Mutating an antibody Fv against a Mycoplasmoides acyl carrier protein homolog

The target was an acyl carrier protein homolog from Mycoplasmoides, possibly one domain of the full protein.

Target sequence: MQTHEILLKIKEIAKSKNFNLNLDEKTINQPLRELKIDSLDMFSIVVSLENEFGISFDDEKLMNLKNLADLVLEVKNLLAKKGV

Starting Fv: VH: QVQLVQSGGEVKKPGASVKVSCKASGYSSSRLLISWVRQAPGQGLEWMGWILPIFGTINYEQKFQGRVTMTTDTSTGTAYMELRSLTSDDTAVYYCARGFQDVIIGRPTQAMDVWGQGTTVTVSS VL: DIQLTQSPDSLAVSLGERATINCKSSQSLYDSRYGRNSLAWYQQKPGQPPKLLIYWADERASGVPDRFSGSGSGTDFTLTISSLQAEDVAVYYCQQYGVNSYTFGGGTKVDIK

This is the structural model for those sequences.
Amino acid sequence: MQTHEILLKIKEIAKSKNFNLNLDEKTINQPLRELKIDSLDMFSIVVSLENEFGISFDDEKLMNLKNLADLVLEVKNLLAKKGV
Amino acid sequence: QVQLVQSGGEVKKPGASVKVSCKASGYSSSRLLISWVRQAPGQGLEWMGWILPIFGTINYEQKFQGRVTMTTDTSTGTAYMELRSLTSDDTAVYYCARGFQDVIIGRPTQAMDVWGQGTTVTVSS
Amino acid sequence: DIQLTQSPDSLAVSLGERATINCKSSQSLYDSRYGRNSLAWYQQKPGQPPKLLIYWADERASGVPDRFSGSGSGTDFTLTISSLQAEDVAVYYCQQYGVNSYTFGGGTKVDIK
Repeated sequence: MQTHEILLKIKEIAKSKNFNLNLDEKTINQPLRELKIDSLDMFSIVVSLENEFGISFDDEKLMNLKNLADLVLEVKNLLAKKGV
Repeated sequence: QVQLVQSGGEVKKPGASVKVSCKASGYSSSRLLISWVRQAPGQGLEWMGWILPIFGTINYEQKFQGRVTMTTDTSTGTAYMELRSLTSDDTAVYYCARGFQDVIIGRPTQAMDVWGQGTTVTVSS
Repeated sequence: DIQLTQSPDSLAVSLGERATINCKSSQSLYDSRYGRNSLAWYQQKPGQPPKLLIYWADERASGVPDRFSGSGSGTDFTLTISSLQAEDVAVYYCQQYGVNSYTFGGGTKVDIK
């Protein structure tokens, strides 16, 4: 699954929770705390991604996420493992 | 099923610190939203703060900012609350509690559905 | 900072009768993102931790009897015990979780008349 498709899904999940994420290159590389999303809502997005894609994030990798680009990369990596 | 088991009661002198532990059983502690709530004798409930380890997020009530430190040890599933510079006004039962996770939304509601048994801290001369 | 005012401070109700507890918030607790009000109700008996009764203002927690119900929206909320039983003698607290600094109401003591 391509990076663009994962970003679109993240945007759709955020919109279903009444957040409009701007997913341009600047935004995806901003530190997560600068996105003005409270951490409880971010946790909700992460859980929704797990359910939607049928993946399970490693908690330690989640604890070390810096930005949305890291999240997208981890989704991509987990989908590749699932597809194999 | 998550259970929260707290450390035993403590007697402290004014000016000392106390560190209360809260061990979660049966689940990974990194995804638990843990609140700390205290109750002075004959008084109501007072929220002190919460910690969500998965994103390194801590939120202290303003009254306790600078006196409280909340931490977790994810390897043991244990949360800690340390309160410094104790006075007699800090005499209370201290509870840890888990934020309830709404299954439809997936967001912890911070309504607290699982509570520890409480830890009595007495501050006296 | 959101303040919660509970009324009455204490309430005496005959067994089998309706008990009504009010909680008023200084600000709206309606969260448009989820279409719900960020308010919970707790029961606390002496020597015990609080027990969650209601969340999202009107949703009963698992294992809570049907006689407990929550209602209200915005700033005005109500906990109702439709038929008071002996085991319902307790102190009841409302709690908001709509902003970062959570608060509890002052509590309402419910006794049998």

The site was mostly helical, with hydrophobic L40, M42, F43, L62 and M63 lying among acidic D38, D41, E50 and D59, and with K17, N18 and F19 alongside. HC and LC mark the antibody's heavy and light chains, each numbered sequentially; residues without a chain label belong to the target. All structures and outcomes here were computed, and none was confirmed by experiment. The starting Fv served as the first lead.

Mutant 1. HC R31->L replaced a CDR-H1 arginine that formed salt bridges with E50 and D59, lay against F43 and hydrogen-bonded to the F57 backbone. Computed binding went down sharply. The complex could not be modelled reliably, perhaps because leucine offered the acidic pair neither charge nor hydrogen bonds.

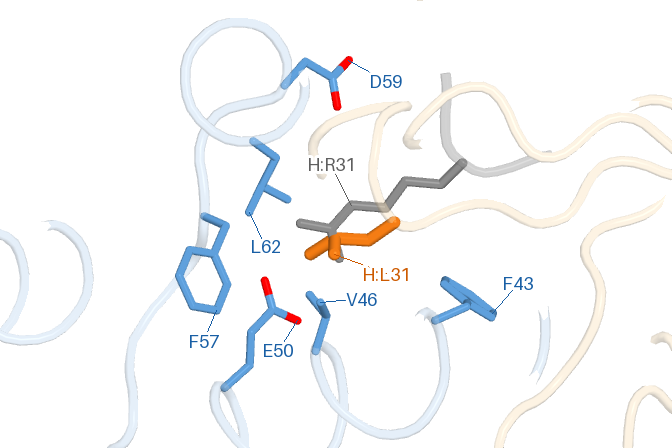
HC R31->L near target F43, E50, F57 and D59, with the old side chain gray, the new one orange and target residues blue. Dashes in these pictures mark polar contacts in a single prediction; a bond that most other predictions lack is treated as absent in the text.

Mutant 2. LC S32->P changed a CDR-L1 serine whose backbone hydrogen-bonded to N18. Computed binding held level, and the current lead was kept. Proline made no consistent contact, which suggested that this bond was dispensable.

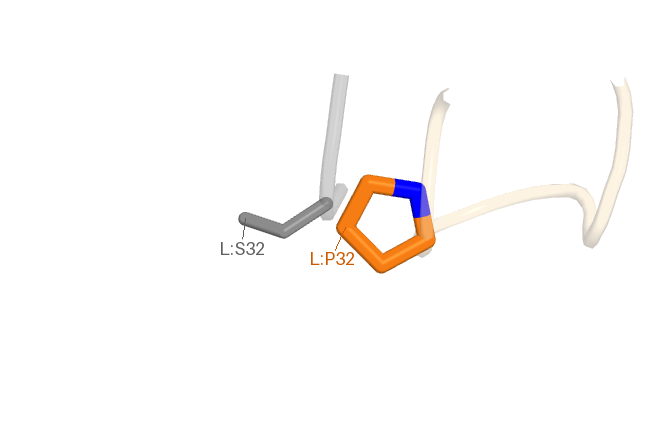
LC S32->P, with no target residue near enough to draw.

Mutant 3. HC I105->R altered a CDR-H3 residue that held K17 and S44 through backbone hydrogen bonds. There was essentially no predicted change, so the mutation was not adopted. Arginine found no lasting partner, and HC F55 came off S39; the contacts did not explain why these losses were tolerated.

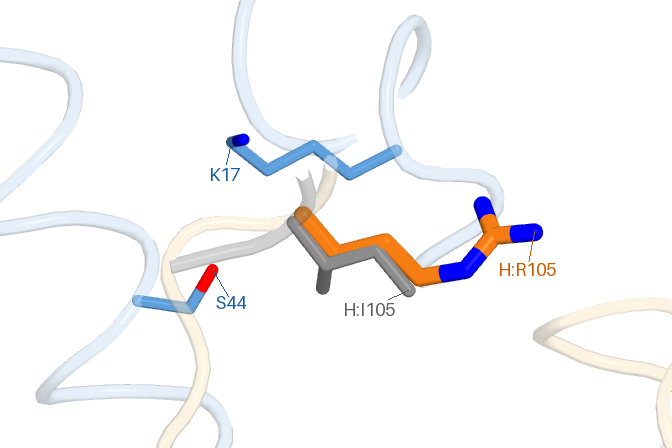
HC I105->R near target K17 and S44.

Mutant 4. HC L33->R put a charge where a CDR-H1 leucine had rested on L40. A large predicted loss followed, with no dependable model of the complex. A long, charged side chain probably fitted poorly against this hydrophobic residue.

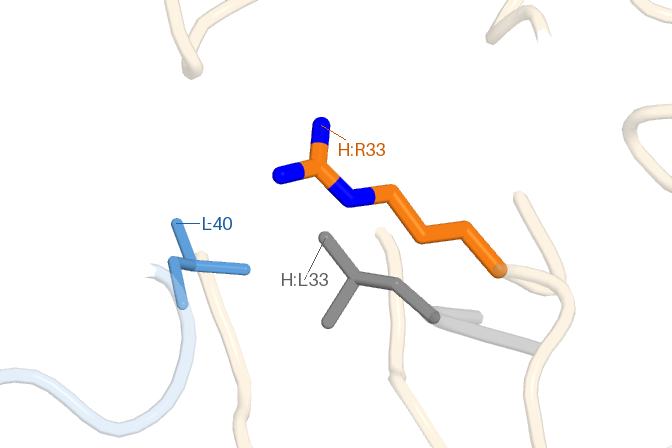
HC L33->R beside target L40.

Mutant 5. HC G106->E + HC Q110->N changed a CDR-H3 glycine that grazed F43, S44 and V47, and a glutamine that leaned on L40. Computed binding went up, and the pair entered the current lead. The glutamate formed a salt bridge with K17, hydrogen-bonded to S48 and N51, and lay against V47 and S48, while the asparagine only brushed L40. HC R107 gained contact with S44, and HC W50 left L40. The glutamate's new partners offered a plausible explanation, but neither mutation was tested alone.

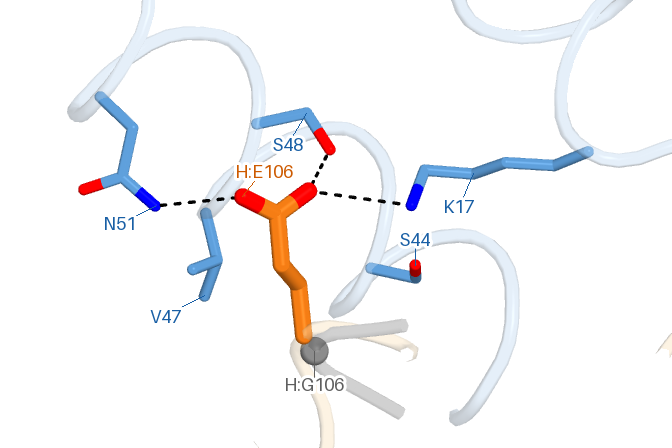
HC G106->E among target K17, S44, V47, S48 and N51.

Mutant 6. HC F55->I removed a CDR-H2 ring that covered S39, M42 and F43. The result was a predicted loss. Isoleucine kept S39 and F43 but missed M42, and HC L52 lost S39, although HC W50 regained L40. The smaller, branched side chain seemed to fill this surface less well.

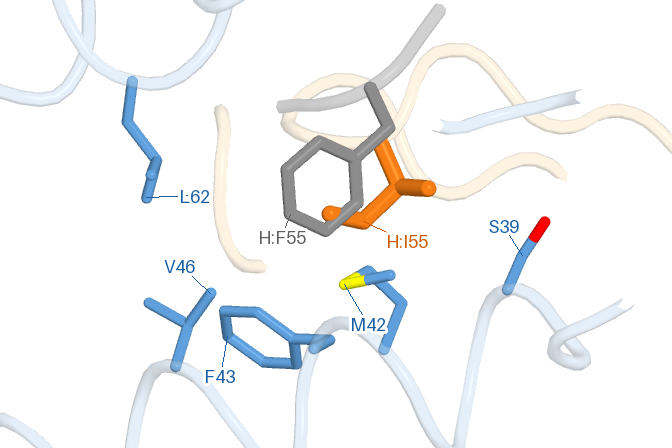
HC F55->I near target S39, M42 and F43.

Mutant 7. HC I54->R + HC R107->G replaced a CDR-H2 isoleucine nestled against F43, D59, L62 and M63, and a CDR-H3 arginine that paired with D41 and touched L40 and S44. Computed binding went down steeply, and no trustworthy arrangement emerged. Either a charge in the hydrophobic patch or the missing salt bridge could have been responsible.

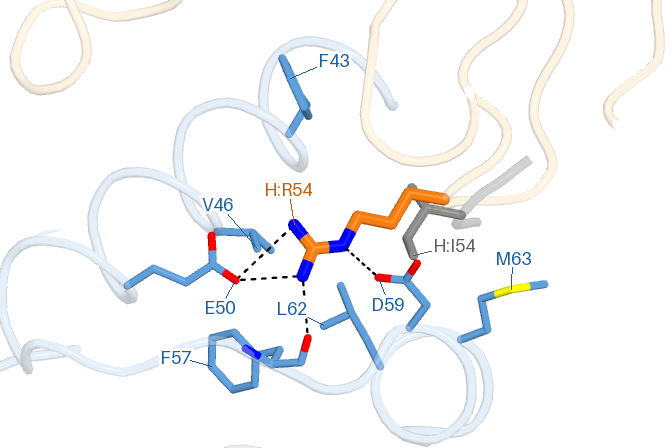
HC I54->R near target F43, D59, L62 and M63.

Mutant 8. HC R31->E reversed the charge of the arginine that bridged E50 and D59. This brought a large predicted loss and left the binding mode uncertain. Glutamate would likely repel both acids, but since neutral leucine had also fared badly, losing the arginine may have been enough.

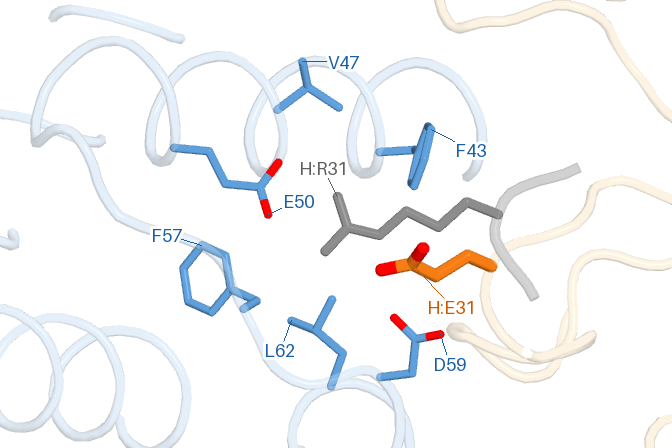
HC R31->E near target F43, E50 and D59.

Mutant 9. LC R33->Y exchanged a CDR-L1 arginine that had a salt bridge to D41 and a backbone hydrogen bond to N18. Computed binding went a long way down. Tyrosine settled against S16 and K17, hydrogen-bonding to the latter, while LC Y34 lost its bond to D41 and HC R107 left S44. The new contacts apparently could not replace a positive charge beside D41.

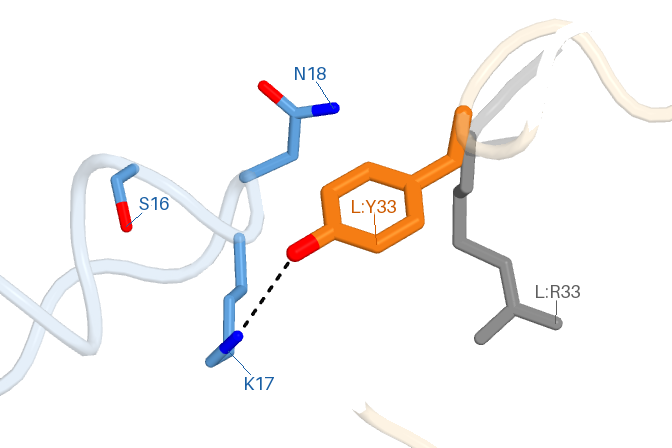
LC R33->Y near target S16, K17 and N18, with the old binder overlaid on the new pose.

Mutant 10. HC S30->K lengthened a CDR-H1 residue that hydrogen-bonded to D59. Computed binding went down. Lysine formed a salt bridge with E60 and touched D59 and M63, but the hydrogen bond disappeared, as did the contact of HC L52 with S39. An exposed salt bridge may have been worth less than the serine's short, close-fitting bond.

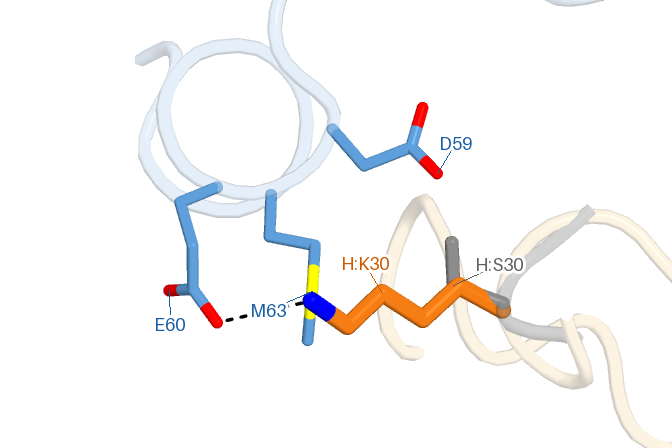
HC S30->K near target D59, E60 and M63.

Mutant 11. HC F55->L placed leucine where the ring met S39, M42 and F43. A predicted loss resulted. Leucine reached all the same residues, though HC L52 again slipped off S39. Taken with the isoleucine mutant, this suggested that the ring's size or flat shape mattered beyond simply reaching M42.

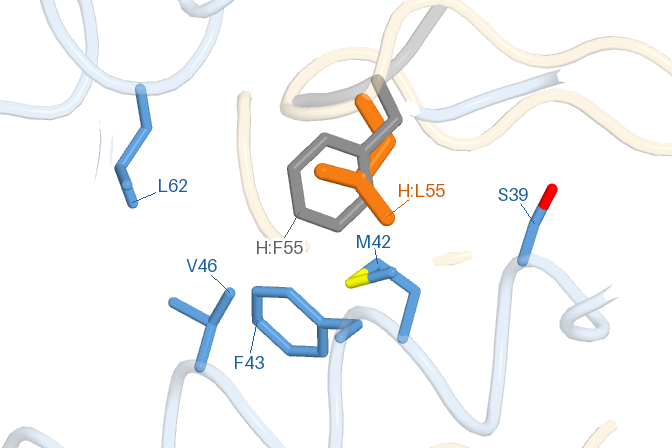
HC F55->L near target S39, M42 and F43.

Mutant 12. HC L52->F enlarged a CDR-H2 residue that touched S39. The mutation gave a predicted gain and was carried forward. The ring lay against L40 and F43 instead, probably burying more hydrophobic surface. HC F55 also picked up target L32, and LC R33 reached F19.

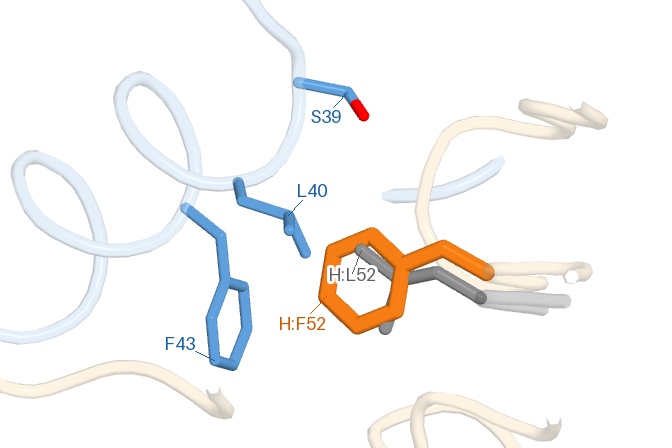
HC L52->F beside target S39, L40 and F43.

Mutant 13. LC Y34->F removed the hydroxyl from a CDR-L1 tyrosine that rested on F19 and hydrogen-bonded to D41. Computed binding went up, making this mutant the current lead. The ring stayed on F19 without the D41 bond. HC R107 gained a salt bridge with D38 and HC E106 a backbone hydrogen bond to S44, while HC F55 left target L32. Dropping the hydroxyl may have let CDR-H3 settle more favorably.

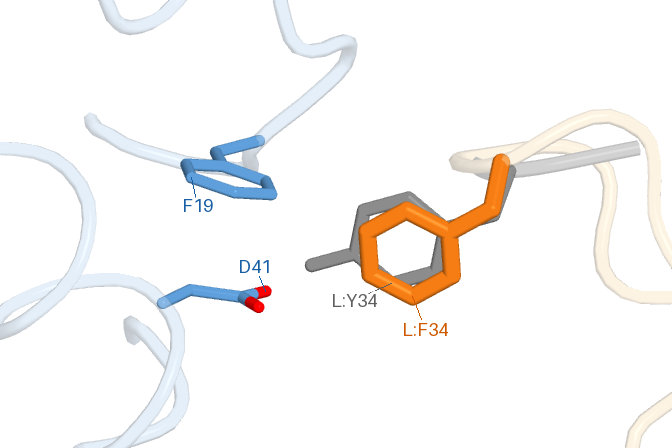
LC Y34->F near target F19 and D41.

Mutant 14. HC F52->I + HC P108->L changed the ring on L40 and F43 and a CDR-H3 proline that also touched F43. The predicted loss was large. Isoleucine reached only S39, while the new leucine contacted L40 and F43. HC L33 lost L40, HC F55 lost S39, and HC I105 lost its bond to S44. Removing the ring, loosening the loop or both may have unsettled the interface.

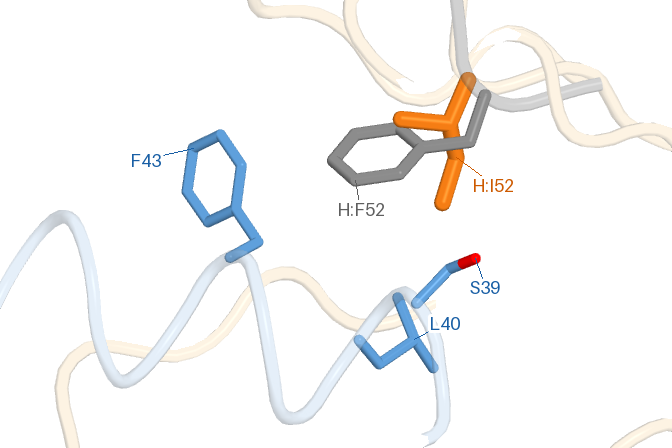
HC F52->I near target S39, L40 and F43.

Mutant 15. HC R107->I replaced the arginine that bridged D38 and D41 and lay along L40 and S44. Down went computed binding, by a wide margin. Isoleucine kept no stable contact, HC I105 lost its backbone bonds and HC E106 left V47, though HC F52 gained S39. The arginine therefore appeared to anchor the surrounding loop.

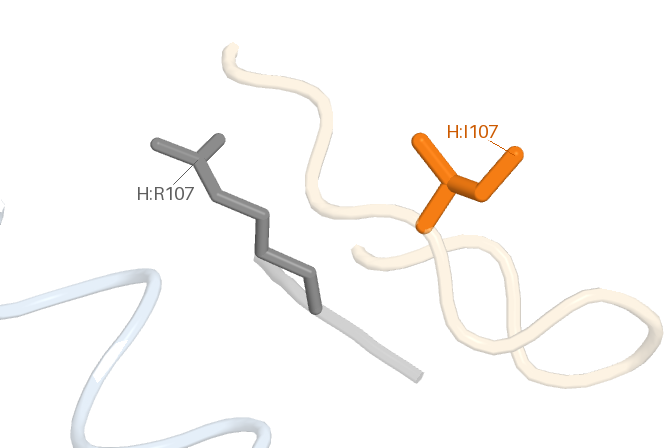
HC R107->I, with the old binder overlaid on the new pose and no target residue within drawing range.

Mutant 16. HC R31->Q + HC P53->R replaced the partner of E50 and D59 and a CDR-H2 proline that skimmed M63. The pair produced a large predicted loss, with no reliable placement on the target. Losing the salt bridges was a likely cause, given the earlier HC R31 mutants, but the proline mutation could also have contributed.

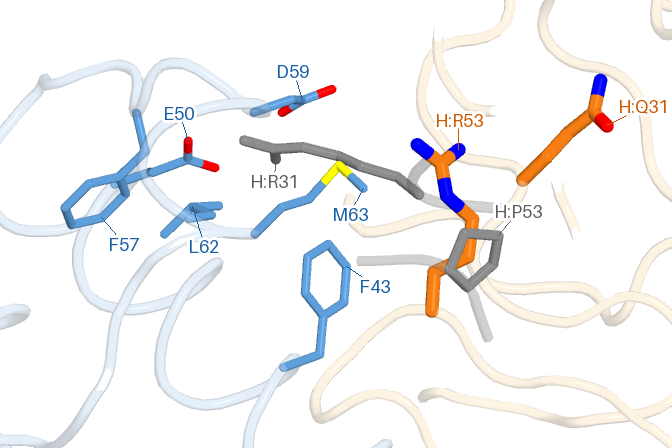
HC R31->Q + HC P53->R near target F43, E50, D59 and M63, with the mutant overlaid on the earlier design's pose.

The best design was mutant 13, carrying HC L52->F + HC G106->E + HC Q110->N + LC Y34->F. It showed a large predicted gain over the starting Fv, and its interface was modelled with confidence.

Final Fv: VH: QVQLVQSGGEVKKPGASVKVSCKASGYSSSRLLISWVRQAPGQGLEWMGWIFPIFGTINYEQKFQGRVTMTTDTSTGTAYMELRSLTSDDTAVYYCARGFQDVIIERPTNAMDVWGQGTTVTVSS VL: DIQLTQSPDSLAVSLGERATINCKSSQSLYDSRFGRNSLAWYQQKPGQPPKLLIYWADERASGVPDRFSGSGSGTDFTLTISSLQAEDVAVYYCQQYGVNSYTFGGGTKVDIK

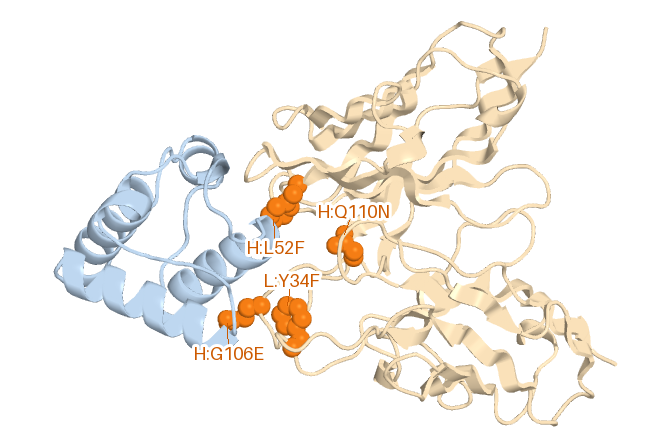
The final complex, with the target pale blue, the binder pale orange and the side chains that differ from the start as orange spheres.

Overall, the predictions favored a hydrophobic center flanked by matched charges. Around L40, M42 and F43, they preferred aromatic rings at HC 52 and HC 55 and leucine over arginine at HC 33, while HC I54 covered L62 and M63. For the acidic edges, they favored arginine at HC 31, facing E50 and D59, and at HC 107 and LC 33, facing D38 and D41. Serine suited D59 better than lysine did at HC 30, and phenylalanine was preferred to tyrosine at LC 34 beside F19. Glutamate at HC 106 complemented K17, S48 and N51, although its predicted benefit was seen only together with HC N110. The changes to avoid, by these predictions, were removing those arginines, shrinking the CDR-H2 rings and pushing charge into the hydrophobic center.